The binder covers a largely hydrophobic surface where a helix, strands and loops of the target come together. The target is a bacterial coenzyme Q-binding protein COQ10 START domain-containing protein, possibly just one domain of it, and the binder is a 65-residue minibinder. Every structure and effect on binding here is a computed, presumably reasonable guess rather than a measurement.

Target sequence: MPQAQRTEVWNAPIETVFHVLQDYDSYPEFVDGCSSTKVLSKDESGAEVEFGINLIKKFKYILELKHNQPNEITWSFKSGDIFKKNEGHWKLKDLGEGKTEVNYALEVEIKGFAPKSMVNSLTEKNLPAMLKSYHDRCLNQ

Starting binder: ETTIEANVRNLRKFYTLEELKNMTVDQIYQALIIAHAIYPEVPEDYFQRNLKRLAREVLREVRSQ

Computed backbone of the complex, before any changes:
Amino acid sequence: MPQAQRTEVWNAPIETVFHVLQDYDSYPEFVDGCSSTKVLSKDESGAEVEFGINLIKKFKYILELKHNQPNEITWSFKSGDIFKKNEGHWKLKDLGEGKTEVNYALEVEIKGFAPKSMVNSLTEKNLPAMLKSYHDRCLNQ
Amino acid sequence: ETTIEANVRNLRKFYTLEELKNMTVDQIYQALIIAHAIYPEVPEDYFQRNLKRLAREVLREVRSQ
């Protein structure tokens, strides 16, 4: 079961939302906590992307992302620092009239010191702000 | 409740006392960063300036229990 899940309605057309969500090279510009990205491969079916985050030091990890444009992005952890598990999805439904229903889900487990419940609490705490950053990006397209 | 006691209380939501006692200062340091993000007890600027001292004092407090 995902440890964090949220559904919102965004004021942007589904193709705009999908574009923003898969515009991985731009993430450091607007996703809080994302310090770098490097797209290792990308085609119509998905991408392999290295993400960098700054915590105490910079950690890097690679996710494998699968695309079903314009409705879905799913991902899983491929390799890297810090994570035992990192998987989730964006699921999009076109509501018409320039609106999109956005469902986000995330499941994360961290190596070492942070128990699952602590990671759950952190992700739940930060989820609304993270989604707002993506929504705001959509509004400025 | 002191700042140190509040931080111990917040860590105890996720770790047993025995687990905390067996941590290094560096491990407490990392745990405090995450706990502060969930439950801020002090302003962010104070936290950043004092994090290393807080980690040492929290570990001392935990081990005294």

Each candidate mutates the current lead, initially the starting binder, and is compared with it.

## Candidate 1

Q: Binder F14 rests against target S117, M118 and S121. Binder Y15 touches target F113, P115 and M118 and hydrogen-bonds to the F113 backbone. What does F14V/Y15A do?

A: Predicted affinity falls, and the binder cannot be placed reliably. Shrinking both rings probably gives up packing, and alanine cannot make tyrosine's hydrogen bond.

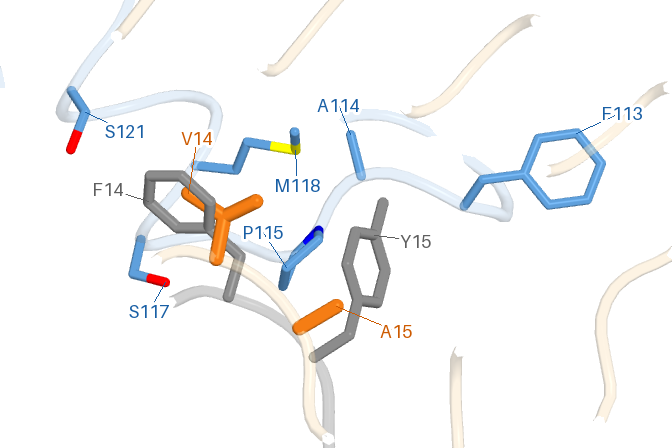
F14V/Y15A overlaid on the earlier pose, with old side chains gray, new ones orange and target residues, including F113 and M118, blue. Each close-up shows one of several predicted models, with close polar atoms joined by dashes; the description keeps to bonds found in a majority of the models.

## Candidate 2

Q: In binder helix 3, Q30 contacts target F113 and A35 grazes target M118. How does Q30R/A35E fare?

A: It is predicted to impair binding. No dependable pose emerges, but charges may be poorly suited to these nonpolar neighbors.

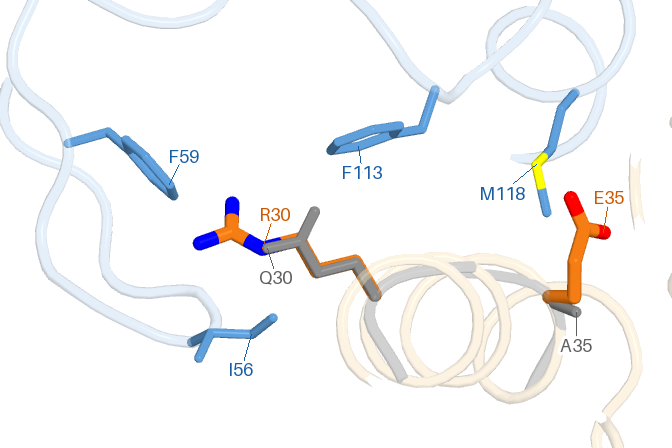
Q30R/A35E overlaid on the earlier pose, with target I56, F59, F113 and M118.

## Candidate 3

Q: Binder F14 lies against the target helix, while binder Y29 brushes target I56. What about F14I/Y29F?

A: Computed binding goes down. The pose is uncertain, and this pair alone cannot separate the lost ring at 14 from the lost hydroxyl at 29.

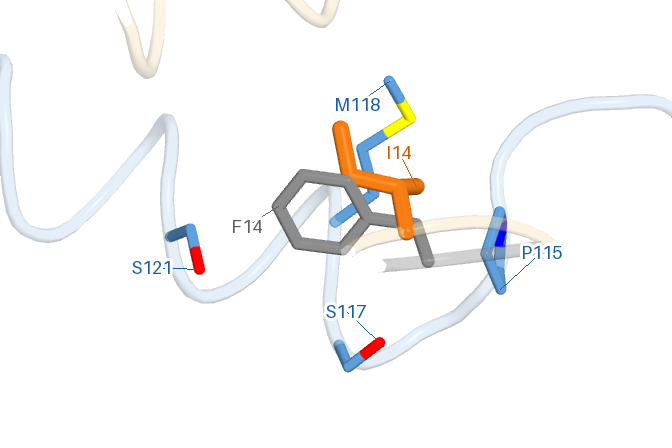
F14I overlaid on the earlier pose, with target S117, M118 and S121.

## Candidate 4

Q: What if F14I comes alone, replacing the helix 1 ring that meets target S117, M118 and S121?

A: This is predicted to be harmful, again without a reliable pose. Isoleucine, like valine, is hydrophobic but branched, so the target helix may prefer a broad, flat partner.

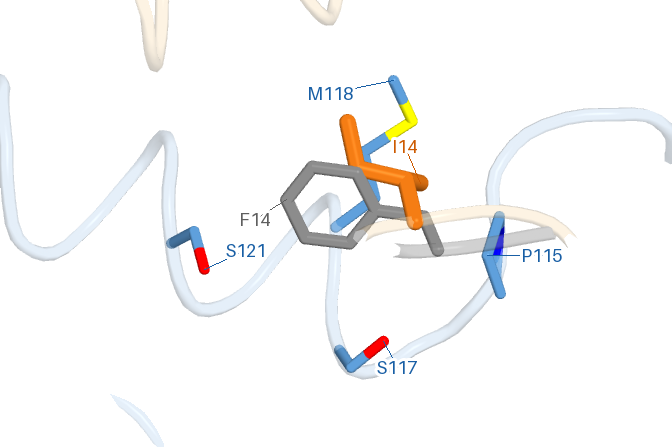
F14I superimposed on the earlier pose, beside target P115, S117, M118 and S121.

## Candidate 5

Q: Binder Q30 holds a polar side chain against target F113. What happens with Q30I?

A: Predicted affinity rises sharply, and this becomes the current lead. I30 itself makes no consistent target contact, but binder I33 now reaches target L55, and binder Q48 meets target I56. The benefit may be indirect, with isoleucine changing how helix 3 settles onto the surface.

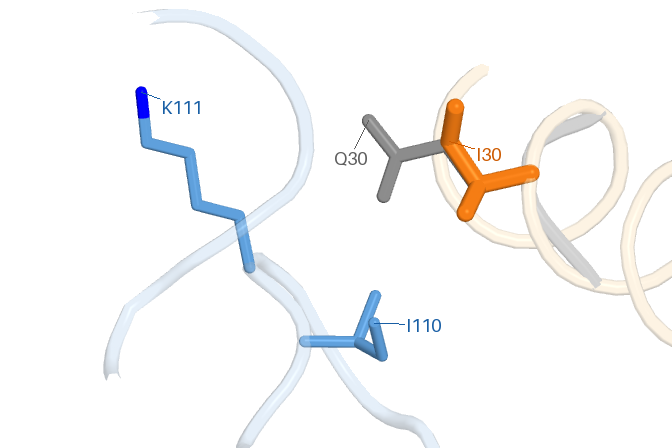
Q30I with target I110 and K111, the old binder overlaid on the new pose.

## Candidate 6

Q: Binder I34 nestles against target I110 and M118, and binder A37 skims target L55, L122 and K125. How does I34F/A37Q do?

A: It is predicted to destabilize the complex severely, leaving no trustworthy pose. Both side chains grow, which could crowd helix 3 away from the target.

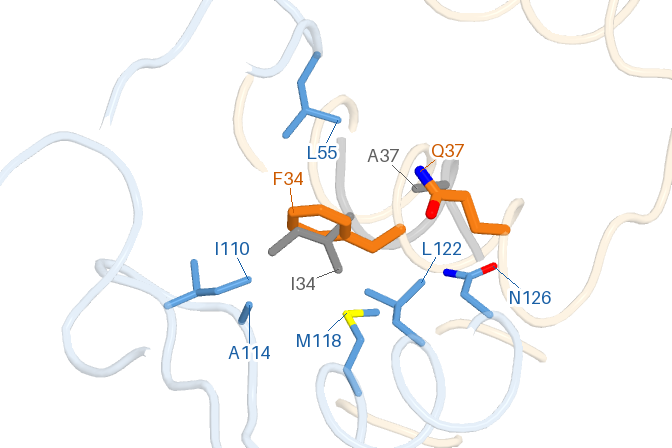
I34F/A37Q with target L55, I110, M118 and L122.

## Candidate 7

Q: Binder Y15 hydrogen-bonds to the backbone of target F113, a residue that E19 in binder helix 2 also touches. What follows from Y15F/E19G?

A: Computed binding drops steeply, and placement becomes unreliable. Phenylalanine lacks the bonding hydroxyl and glycine can loosen a helix, so either might be responsible.

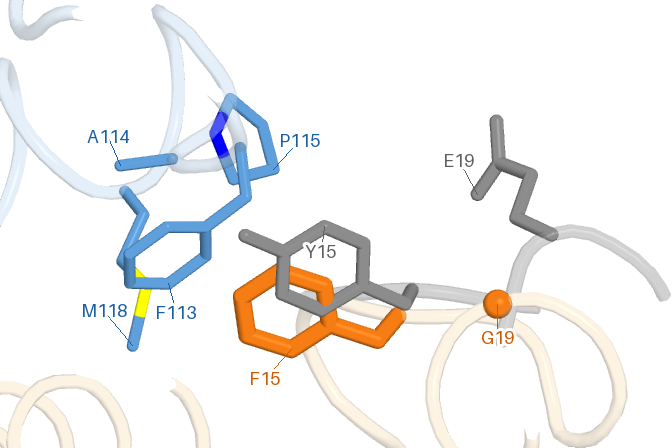
Y15F/E19G with target F113, P115 and M118.

## Candidate 8

Q: F47, in binder helix 4, leans on target I56. Does adding a hydroxyl through F47Y matter?

A: It is predicted to be harmless but no better, and is not kept. Y47 still contacts I56, presumably using its ring in the same way.

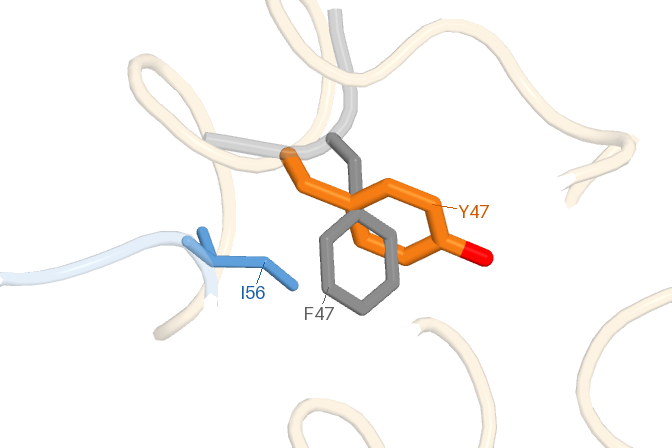
F47Y beside target I56.

## Candidate 9

Q: Binder E19 sits against target F113. What does the charge reversal E19K do?

A: Predicted affinity falls. K19 has no lasting contact with the target. Since F113 is uncharged, lost packing or altered charge interactions within the binder are plausible causes.

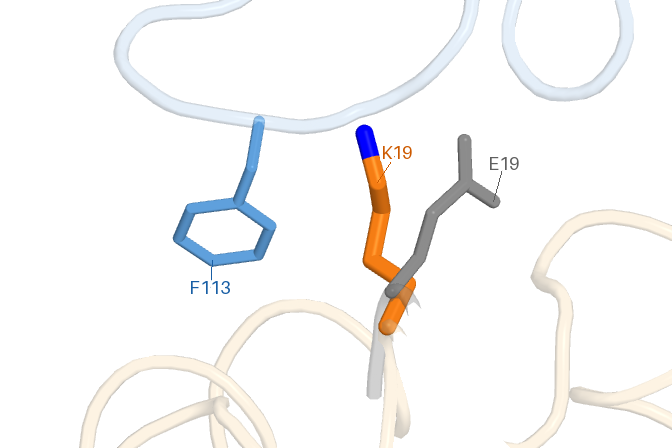
E19K beside target F113.

## Candidate 10

Q: I34M puts a flexible chain where the binder's isoleucine meets target I110 and M118. What is the effect?

A: It is predicted to impair binding greatly. M34 touches target F113, A114, M118 and L122, but leaves I110. Binder Y15 also loses its hydrogen bond, binder F14 loses target S121, and binder Q48 loses target I56. Isoleucine's compact shape probably lets the surrounding interface seat properly.

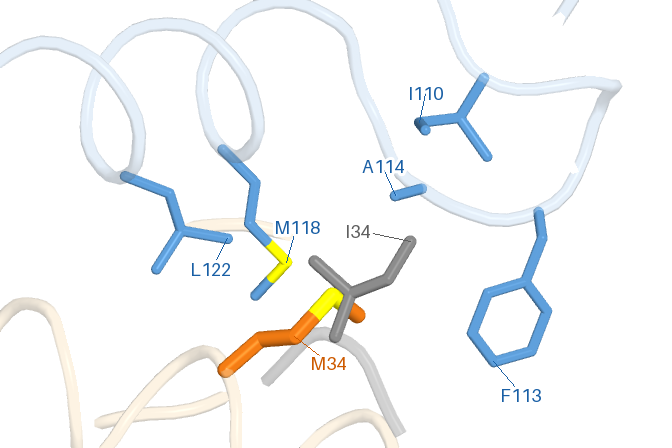
I34M with target I110, F113, A114, M118 and L122.

## Candidate 11

Q: Binder H36 contacts target I56, and binder I38 covers target M118, S121 and L122. Where does H36A/I38P land?

A: Computed binding goes far down, with no credible pose. Proline may distort helix 3, while alanine offers I56 less surface, though their effects cannot be separated.

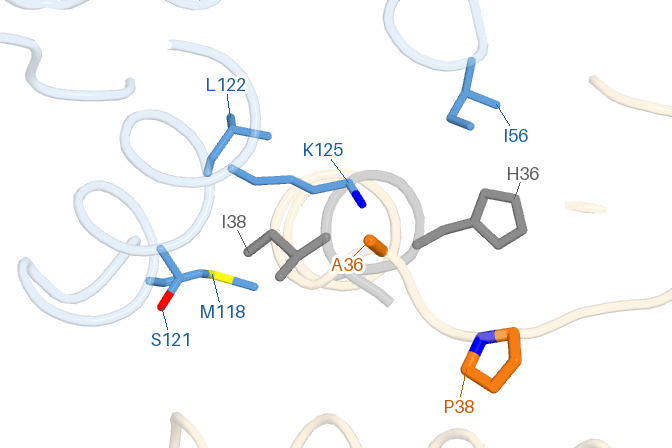
H36A/I38P overlaid on the earlier pose, with target I56, M118, S121 and L122.

## Candidate 12

Q: M23, in a binder loop, only brushes target F113, while binder F47 touches target I56. What does M23A/F47M bring?

A: The pair is predicted to stabilize the complex and joins Q30I in the current lead. Binder A23 and A31 now both lie against target F113, and M47 retains the I56 contact. A smaller loop residue may let F113 approach, or methionine may fit I56 better, but neither mutation is tested alone.

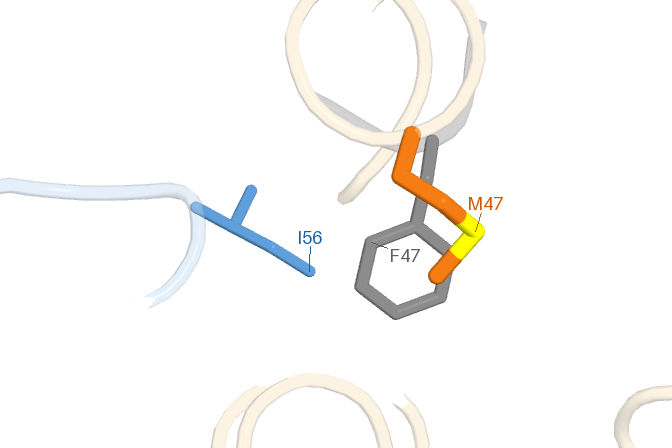
F47M beside target I56.

## Candidate 13

Q: Binder Y15 bonds to the target F113 backbone, and binder A37 lightly touches target L55, L122 and K125. How about Y15W/A37W?

A: Predicted affinity falls a long way. W15 keeps the packing but loses the hydrogen bond. W37 bonds to the target L55 backbone and contacts target L55, F59, I82 and L122. These additions apparently fail to offset the missing bond or the cost of fitting bulkier rings.

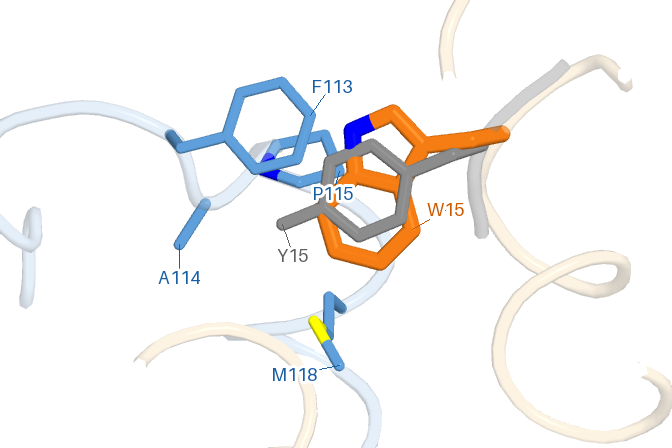
Y15W with target F113, P115 and M118.

## Candidate 14

Q: Y15F/I34E changes the binder's hydrogen-bond donor to target F113 and its contact with target I110 and M118. What results?

A: The combination is predicted to be very harmful, and its pose is unresolved. Besides the lost hydroxyl, burying a charge among hydrophobic side chains is likely costly.

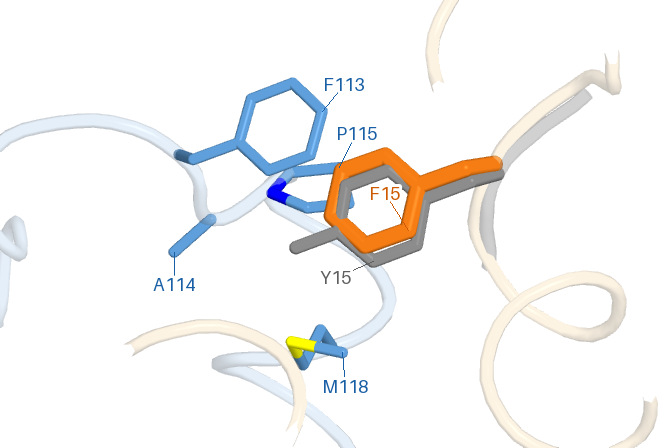
Y15F with target F113, A114, P115 and M118.

## Candidate 15

Q: Binder I33 contacts target L55, I56, K57 and F59, while binder A35 hardly reaches target M118. What does I33L/A35W change?

A: It is predicted to destabilize the complex strongly. L33 loses target K57, W35 still only grazes M118, and binder L51 picks up target I56. These modest shifts do not explain so large an effect.

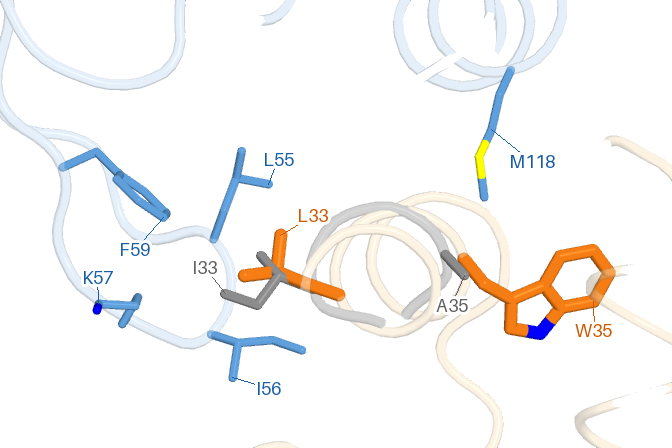
I33L/A35W with target L55, I56, K57, F59 and M118.

## Candidate 16

Q: Binder Y29 lies alongside target K57. How does Y29E compare?

A: Computed binding is essentially unchanged, so the current lead stays. E29 forms a salt bridge with K57, while binder I33 loses target F59. The changes may cancel, or the bridge may add little in competition with water.

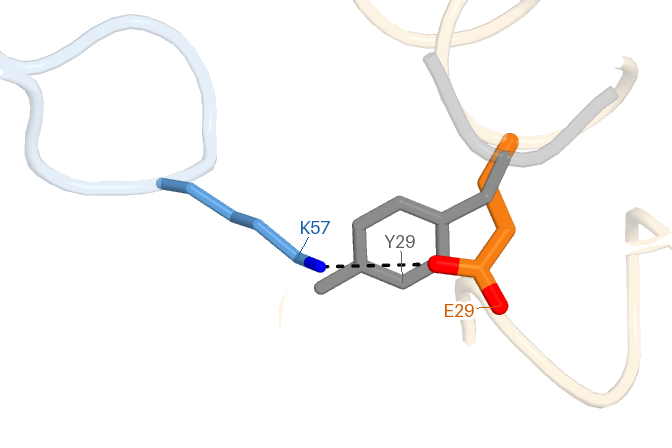
Y29E beside target K57.

## Candidate 17

Q: Binder I28 makes only glancing contact with target F113. What does trimming it with I28V do?

A: Predicted affinity holds about level, and the mutation is not carried forward. V28 has no persistent target contact, suggesting that the original touch contributes little.

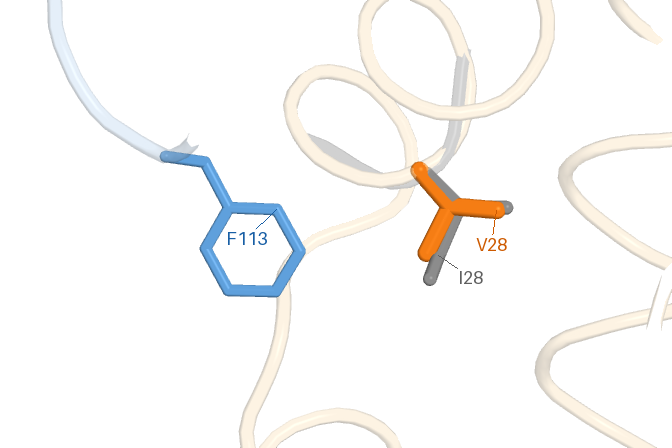
I28V with target F113.

## What the target wants

The best design is candidate 12, carrying M23A/Q30I/F47M. It has a confidently modelled interface and is predicted to bind far better than the start.

Final binder: ETTIEANVRNLRKFYTLEELKNATVDQIYIALIIAHAIYPEVPEDYMQRNLKRLAREVLREVRSQ

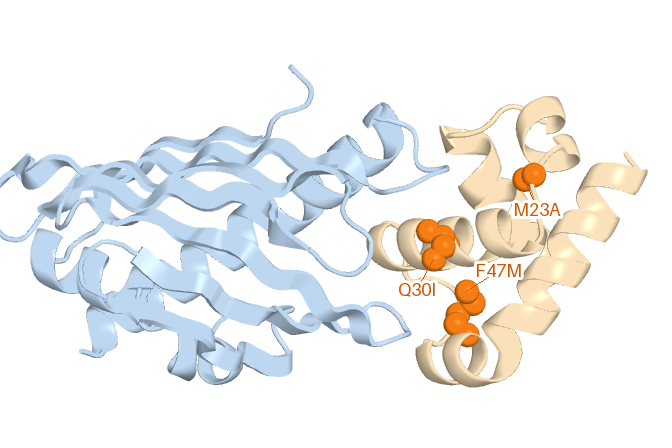
The final complex, with the target pale blue, the binder pale orange and side chains that differ from the start as orange spheres.

The predictions favor closely fitted hydrophobic side chains along binder helix 3: I33 against target L55, I56, K57 and F59, I34 against target I110 and M118, and I38 against the target helix. They also favor phenylalanine at binder position 14 and tyrosine at 15, which combines packing with a hydrogen bond to the target backbone. The evidence is most direct for F14 and I34, since the others change only in pairs.

Around this core, isoleucine is preferred to glutamine at binder position 30, and A23 is favored together with M47. Positions 28, 29 and 47 tolerate some variation.

The predictions argue against lysine at binder position 19 and, with the uncertainty of paired mutations, against charge or bulk at 34 and 35, large residues at 37, and proline at 38. On this surface, extra contacts appear to be worth less than preserving the fit of the existing ones.